Side-chain variants of an antibody Fv modelled against SpoVS

The site on SpoVS, stage V sporulation protein S of Bacillota, posed a problem of mixed chemistry. A lysine, acidic residues and tyrosines lay close together on a helix, beside small nonpolar side chains and a strand with exposed backbone. A binder had to cover the nonpolar surface while finding partners for charges of both signs. All structures and outcomes described here were computed, and none was measured.

Target sequence: MSIQVLKVSGNSNINAVADTINKYVDEYGIVHIDAIGVKATYMTVKALIQAVEYLVSKGYRFNLRPYYVKVNTAGNDIQPISKTAIRWTLIAKGK

Starting Fv: VH: QVQLVQSGAEVKKPGASVKVSCKASGYTFTDYSIHWVRQAPGQGLEWMGYIKPNDGNTKYNEKFKGKATMTSDTSASTAYMELSSLRSDDTAVYYCARAAKGSLAFGYWGQGTTVTVSS VL: DIVMTQSPSTLSASVGDRVTITCKASQSVLYLVAWYQQKPGKAPKLLISDASNLQSGVPSRFSGSGSGTEFTLTISSLQPDDFATYFCQQYHSSTDTFGQGTKLEIK

In silico complex, binder last:
Amino acid sequence: MSIQVLKVSGNSNINAVADTINKYVDEYGIVHIDAIGVKATYMTVKALIQAVEYLVSKGYRFNLRPYYVKVNTAGNDIQPISKTAIRWTLIAKGK
Amino acid sequence: QVQLVQSGAEVKKPGASVKVSCKASGYTFTDYSIHWVRQAPGQGLEWMGYIKPNDGNTKYNEKFKGKATMTSDTSASTAYMELSSLRSDDTAVYYCARAAKGSLAFGYWGQGTTVTVSS
Amino acid sequence: DIVMTQSPSTLSASVGDRVTITCKASQSVLYLVAWYQQKPGKAPKLLISDASNLQSGVPSRFSGSGSGTEFTLTISSLQPDDFATYFCQQYHSSTDTFGQGTKLEIK
Repeated sequence: MSIQVLKVSGNSNINAVADTINKYVDEYGIVHIDAIGVKATYMTVKALIQAVEYLVSKGYRFNLRPYYVKVNTAGNDIQPISKTAIRWTLIAKGK
Repeated sequence: QVQLVQSGAEVKKPGASVKVSCKASGYTFTDYSIHWVRQAPGQGLEWMGYIKPNDGNTKYNEKFKGKATMTSDTSASTAYMELSSLRSDDTAVYYCARAAKGSLAFGYWGQGTTVTVSS
Repeated sequence: DIVMTQSPSTLSASVGDRVTITCKASQSVLYLVAWYQQKPGKAPKLLISDASNLQSGVPSRFSGSGSGTEFTLTISSLQPDDFATYFCQQYHSSTDTFGQGTKLEIK
């Protein structure tokens, strides 16, 4: 199963992030959402609340699990930079 | 090697219908949606919609609802798009496409199927 | 639908030039933009996903940047193989949309 990853920044629009989460769930039934740092984490939690409210309104059942992951970022140097992200995995199954 | 191989060119008269096929190989067919994109002669790209082979569900660009019907045959690893009530402005190249791994960008494309509608 | 507006429509340039193609979205699409290269008679080829993620096998002279509503594709030193039409695409909304295309011509 191919799992798509949505990266959230501290500058992300909450409504836009929620809309994207819903698009991924509608197409694939599963999405990873990654946030690094306090501001991005706050934005992600608010967006997930909106996305879950949409799923509930449509009768989806879902599972949402947060955990830590290491992610590599593309650096300007020879070696990529590894950072710790919070990952939420949202799985939704049909009505 | 992910591969999408489409059926050959079609010439149709106005009012007819056409069914284009897209045979997938090199991956688990039910893991990815198959998207359809059209390109009229000398024009840009228009997203038409997708089919999810795992459950048969579709999503259509509103512009093509009633015109396009997307289906799949999981046992043949093949997606189909049927265009009905053809008009001359349906003349275009039609592509099937699949998302890249880890992104919704289209990493894999069929070779295109030219549909020509003429009197 | 989200409108993706590319500029310029046509770009004339010489081998070795640095070229930049811009794509503007009518509303925020986060970073969910791809860039494609298309040569006559061929299917589009994915160059860049997620605004800046260079695809395997694509030369490093290609780069992408941007987020929100404004995105750029840059070719740092134009090569003969780079003369083609380029399209941006957003995949943020439920309806994917493409820019109108930028034809990159010699001279």

Numbering is sequential along each chain and follows no antibody scheme. Binder residues are marked VH or VL, and unmarked residues belong to the target. In the starting model, VH loops met the target's N-terminus and surrounded E27, with VH L104 lying against Q4, K23, Y24 and Y28. VL loops covered L6, K7, A16, V17 and T20 and supplied polar partners for K23. Each step was built on and compared with the parent, the best design up to that point.

Step 1. The VH A99G and VH G102D substitutions were predicted to be neutral with respect to affinity. Removing the alanine methyl group cost only a glancing contact with Y28, while the aspartate brushed Q4 where the glycine backbone had made a hydrogen bond. Neither original contact appeared essential, and the parent was retained.

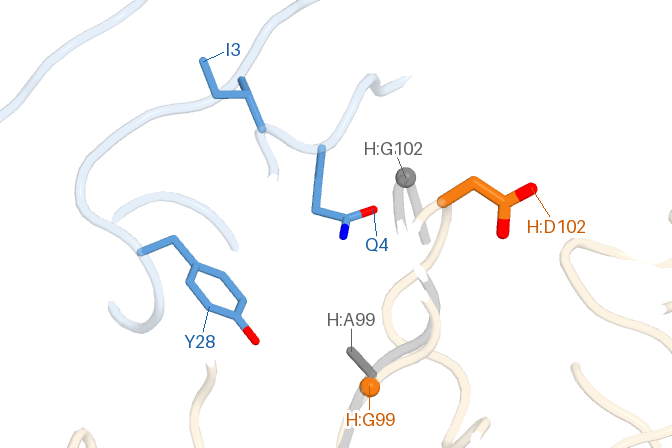
VH G102D and VH A99G near target I3, Q4 and Y28, with old side chains in gray, new ones in orange and target residues in blue. Each close-up shows one of several predicted models, with close polar atoms joined by dashes; the description keeps to bonds found in a majority of the models.

Step 2. With VH S33P and VH L104M, the modelled complex seemed more tightly bound. Proline gave up the serine's hydrogen bond to E27 but rested against both E27 and Y28. The longer, more flexible methionine kept the leucine's contacts and also reached E27. Broader packing may have outweighed the lost bond, although neither change was tested alone. Both were carried forward.

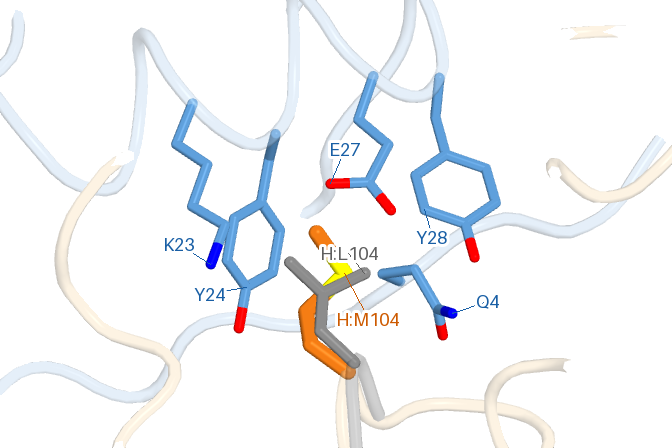
VH L104M among target Q4, K23, Y24, E27 and Y28.

Step 3. After VH Y32R and VH Y50E, the Fv was expected to bind far more loosely. In the parent, VH Y32 had hydrogen-bonded to S2 and touched Y28, and VH Y50 had lain against E27. The variant could not be placed reliably on the target. Loss of both rings and repulsion between the new glutamate and E27 were plausible causes.

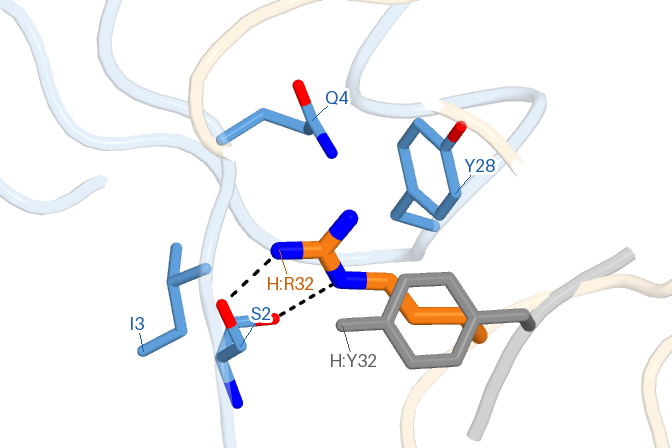
VH Y32R beside target S2, I3, Q4 and Y28.

Step 4. The variant carrying VL L30V and VL S93K was compared with the parent, and its predicted binding was judged much worse. The leucine had covered A16 and V17, and the serine backbone had accepted a hydrogen bond from K23. No dependable arrangement emerged, but valine may have been too short for the nonpolar patch, and lysine may have repelled K23.

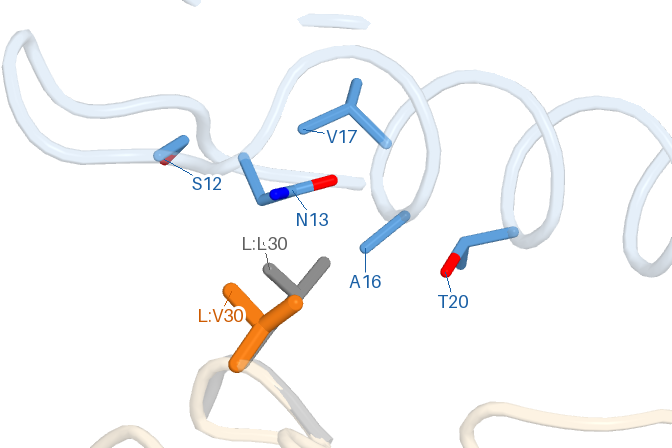
VL L30V, laid onto the parent's pose, with target S12, N13, A16, V17 and T20.

Step 5. Owing to VH M104F and VL D96F, the computed interaction was severely undermined. The methionine had sat centrally, against Y24, Y28 and their neighbours, while the aspartate had formed a salt bridge with K23. The new contacts were uncertain. Since phenylalanine cannot offset a lysine's charge, the missing carboxylate was a likely contributor, though the VH change could not be excluded.

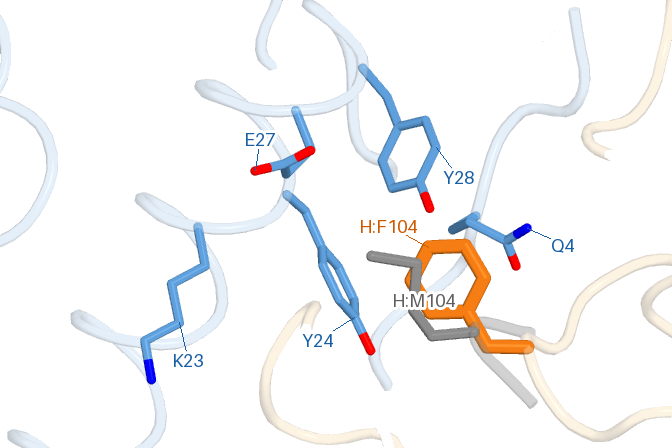
VH M104F with target Q4, K23, Y24, E27 and Y28.

Step 6. The VL L30R and VL Y91R substitutions reduced predicted affinity. VL R30 still touched A16 but no longer V17. Where VL Y91 had offered K23 a backbone hydrogen bond, arginine formed a salt bridge with E27 but brought its positive charge against K23. Hydrogen bonds from VH Y32 to S2 and VH G102 to Q4 also disappeared, as did packing of VL Y31 against K7. The new ion pair apparently did not repay these costs.

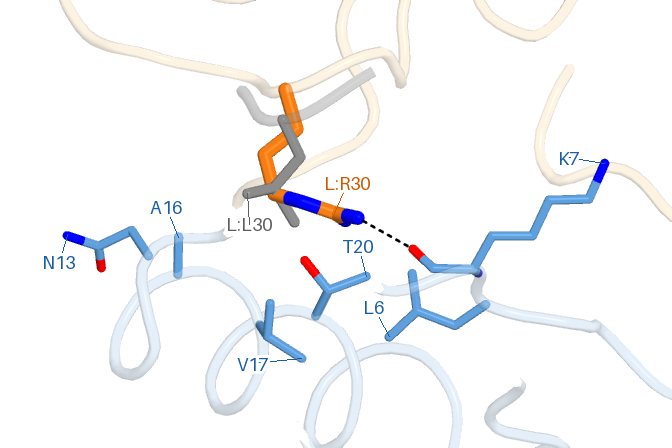
VL L30R near target L6, K7, A16, V17 and T20.

Step 7. With VH Y32L and VL L30F, the modelled complex seemed much more loosely bound, and its geometry was unresolved. Leucine lacked the hydroxyl and ring of the tyrosine that had engaged S2 and Y28. Phenylalanine preserved nonpolar character opposite A16 and V17 but may have been too bulky there. Either change could have been responsible.

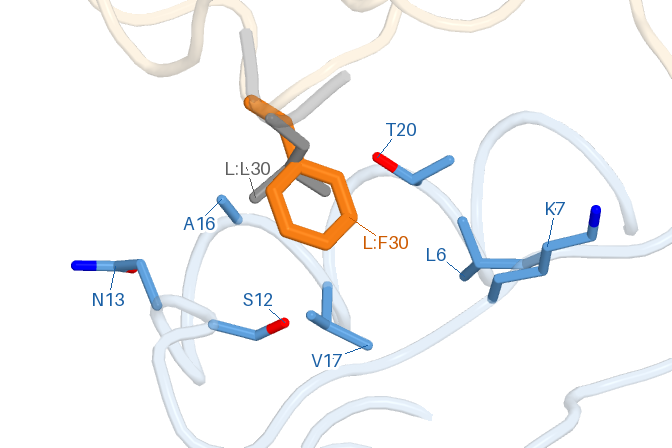
VL L30F alongside target L6, N13, A16, V17 and T20.

Step 8. After VH D31Y and VH H35A, the Fv was predicted to bind far more loosely. Tyrosine reproduced the aspartate's packing against M1 and its hydrogen bond to that residue's backbone. Alanine, however, lost the histidine's hydrogen bond to E27 and made no lasting contact. The contacts thus suggested that depriving E27 of a donor was the larger cost.

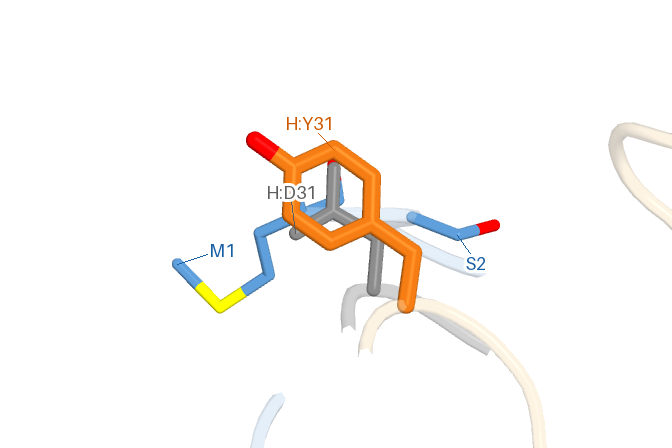
VH D31Y next to target M1 and S2.

Step 9. When the VH A99T and VH M104L variant was set against the parent, its computed binding was judged much worse. The alanine had only grazed Q4 and Y28, both of which the methionine also contacted, and the variant gave no trustworthy pose. Leucine had been accommodated in the starting design, so crowding by the branched threonine was plausible, perhaps compounded by loss of the methionine's reach.

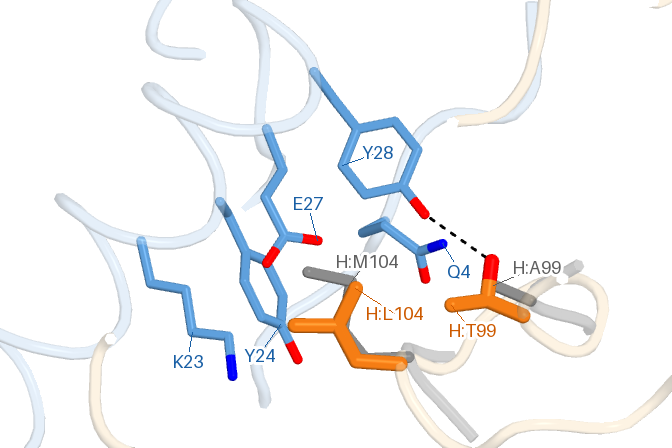
VH M104L and VH A99T among target Q4, K23, Y24, E27 and Y28.

Step 10. As a result of VH D31G and VH G102Y, the predicted interaction was greatly weakened. Glycine surrendered the aspartate's hydrogen bond to M1 and merely skimmed M1 and Y28. The new tyrosine leaned on S2, but the backbone hydrogen bond from that position to Q4 was gone. Together the changes seemed to loosen the hold on the target's N-terminal segment.

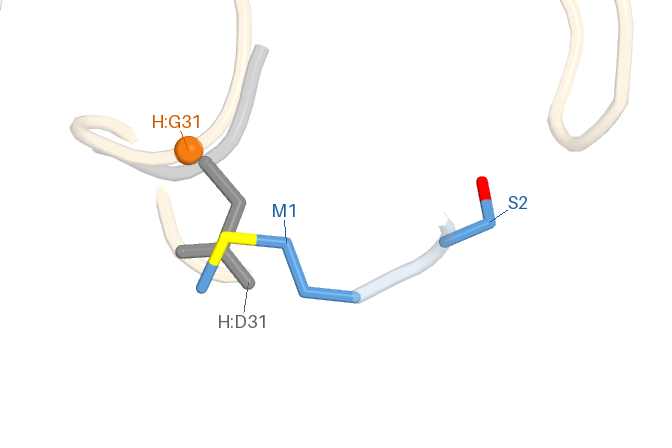
VH D31G beside target M1 and S2.

Step 11. The VL L30F and VL S93E substitutions sharply reduced predicted affinity. The parent's contacts, from leucine to A16 and V17 and from the serine backbone to K23, gave way to an ill-defined complex. Glutamate might have been expected to attract K23, but no benefit was evident. Phenylalanine at VL 30 had now accompanied two large losses, which suggested a poor fit without proving it.

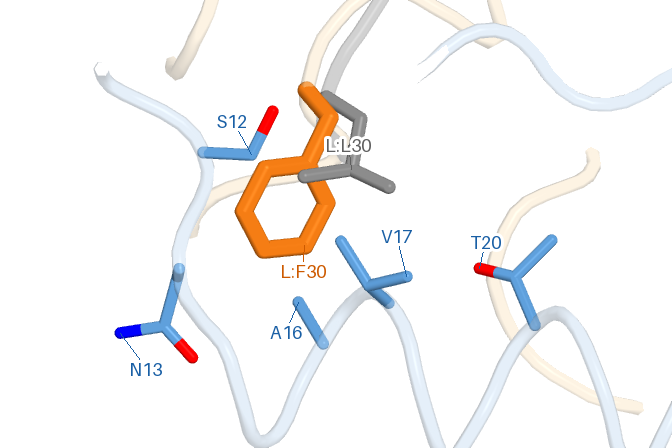
VL L30F, superimposed on the parent's pose, with target S12, N13, A16, V17 and T20.

Step 12. With VH H35Y and VH M104Y, the modelled complex seemed more tightly bound. VH Y35 kept the hydrogen bond to E27, packed against it and added a bond to Y28. VH Y104 lay against Q4, Y24 and Y28, without the methionine's contacts to K23 and E27. The VL Y91 backbone gained a hydrogen bond to Y24, whereas bonds from VH D31 to M1 and VH G102 to Q4 lapsed, along with packing of VH Y32 against S2. Engaging the target tyrosines apparently outweighed these losses, and the variant became the parent.

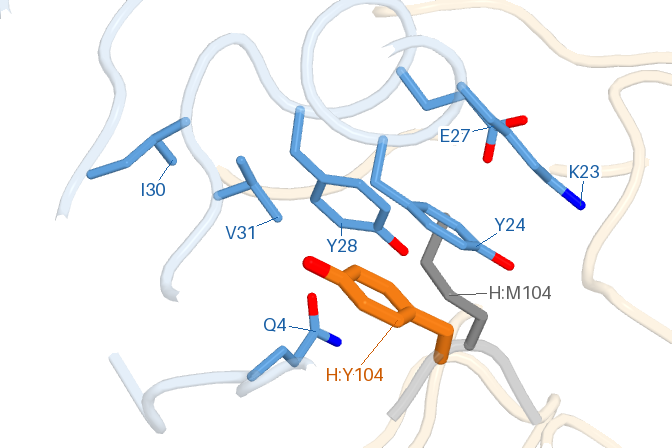
VH M104Y surrounded by target Q4, K23, Y24, E27 and Y28.

Step 13. After VH P33S and VH Y104L, the Fv was expected to bind much more loosely. Both the proline and the tyrosine had packed against Y28, and without them no reliable pose was found. These reversions left VH Y35 as the only difference from the starting sequence, suggesting that it was no advantage alone and depended on its neighbours.

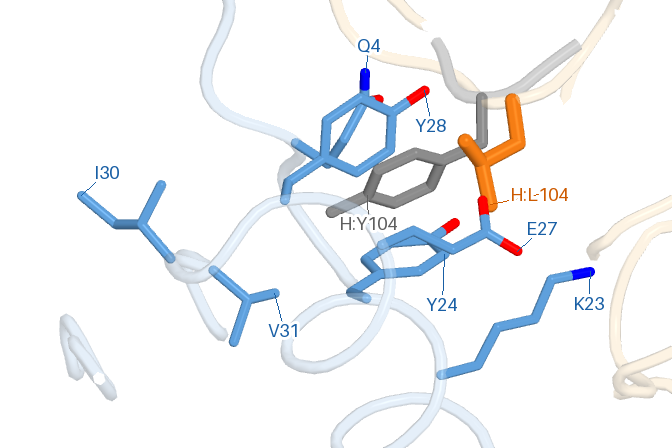
VH Y104L with target Q4, K23, Y24, E27 and Y28.

Step 14. The VH Y50N and VH S103L variant was assessed against the parent, and its predicted binding was judged about equivalent. Asparagine still touched E27, and leucine preserved the hydrogen bond to Q4, which came from its backbone. VH K52 exchanged its contacts with D26 and E27 for packing against Y28, VH K59 approached E27 and the like-charged K23, and VH Y35 lost its bond to Y28. These shifts seemed to cancel, and neither change was kept.

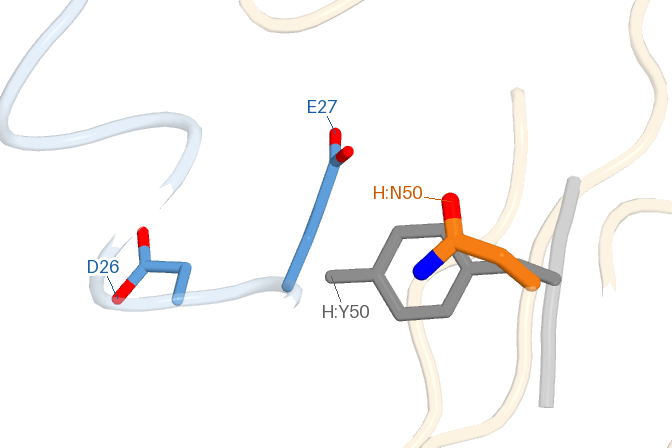
VH Y50N near target D26 and E27.

Step 15. Owing to VL Y31R and VL S93D, the computed interaction was strongly undermined. The tyrosine had lain along L6 and K7 and hydrogen-bonded to the K7 backbone, while the serine backbone had engaged K23. The variant's placement was uncertain. Arginine may have been repelled by K7, although this was also another large loss involving a charged residue at VL 93.

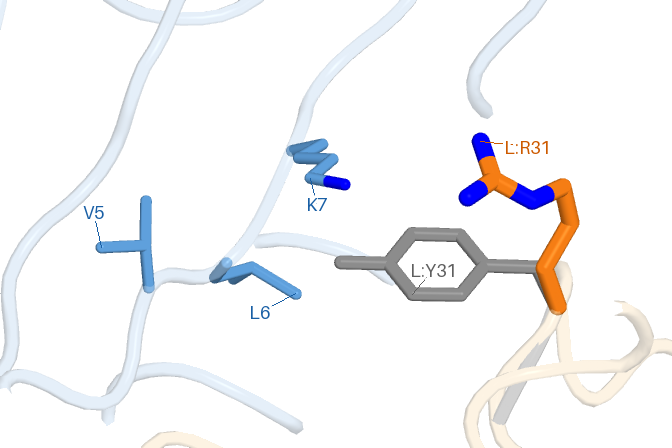
VL Y31R, laid onto the parent's pose, with target V5, L6 and K7.

Step 16. The VH Y35H and VL H92A substitutions enhanced predicted affinity. The restored VH histidine kept the hydrogen bond to E27 but not that to Y28. VL H92 had touched A16 and hydrogen-bonded to T20, whereas alanine bonded to T20 through its backbone. VL S28 gained contact with N13, and VL L32 lost contact with L6. The smaller side chain may have let VL settle differently against the helix, but the contacts did not clearly explain the gain. Both changes were carried forward.

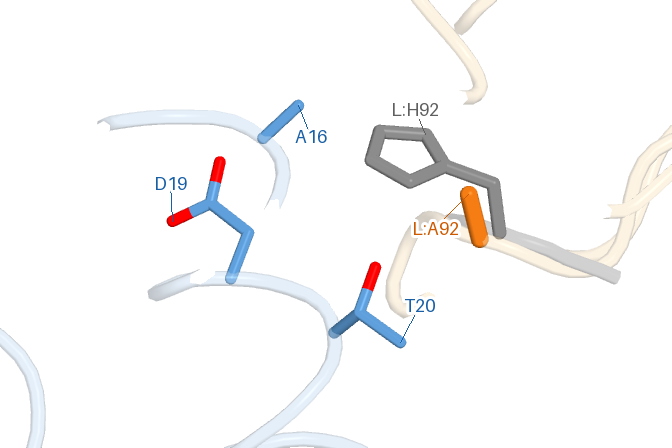
VL H92A beside target A16, D19 and T20.

Step 17. With VH Y50R and VL D50L, the modelled complex seemed far more loosely bound and had no well-defined arrangement. The tyrosine had rested against E27, while the aspartate had made no persistent target contact. Arginine could in principle have paired with E27, so charge alone did not explain the result. Lost ring packing or an indirect effect on loop shape remained possible.

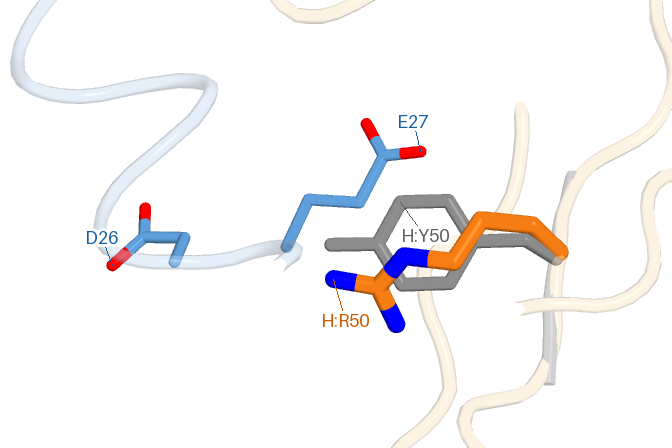
VH Y50R, superimposed on the parent's pose, with target D26 and E27.

The best design overall was that of step 16, which differed from the start by VH S33P, VH L104Y and VL H92A. Its predicted binding ranked far above that of the starting Fv, and its interface was modelled with confidence.

Final Fv: VH: QVQLVQSGAEVKKPGASVKVSCKASGYTFTDYPIHWVRQAPGQGLEWMGYIKPNDGNTKYNEKFKGKATMTSDTSASTAYMELSSLRSDDTAVYYCARAAKGSYAFGYWGQGTTVTVSS VL: DIVMTQSPSTLSASVGDRVTITCKASQSVLYLVAWYQQKPGKAPKLLISDASNLQSGVPSRFSGSGSGTEFTLTISSLQPDDFATYFCQQYASSTDTFGQGTKLEIK

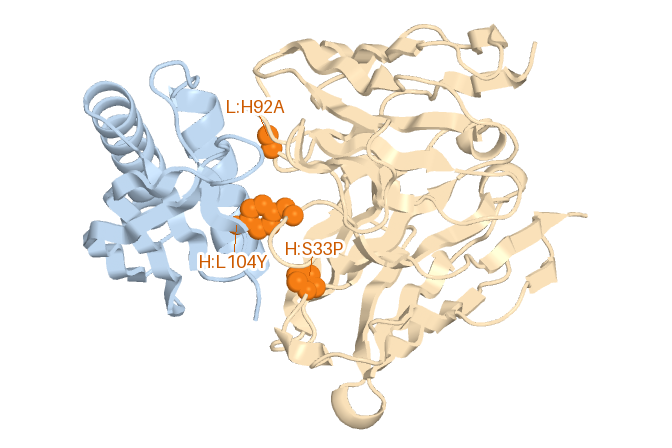
The whole final complex, with the target in pale blue, the binder in pale orange and side chains that differ from the start as orange spheres.

Taken together, the predictions favored packing around target Y24 and Y28, combined with polar partners for E27 and K23. Because changes came in pairs, preferences at single positions remained inferences. The best arrangement placed tyrosine at VH 104 against Q4, Y24 and Y28, and a compact proline at VH 33 against E27 and Y28. E27 was best served by a hydrogen-bond donor at VH 35 (histidine, or tyrosine with suitable neighbours) and an uncharged residue at VH 50. K23 was held by the carboxylate of VL D96 and the backbones of VL Y91 and VL S93. Further along the site, the models favored leucine at VL 30 over A16 and V17, tyrosine at VL 31 along L6 and K7, and a small residue at VL 92 beside T20.

The predictions disfavored variants that removed the partners of E27 or K23, brought positive charge near K23 or K7, put either charge at VH 50 or VL 93, or replaced VL L30 or VH Y32. Close, uncharged packing that preserved the existing salt bridge fared better than added charges.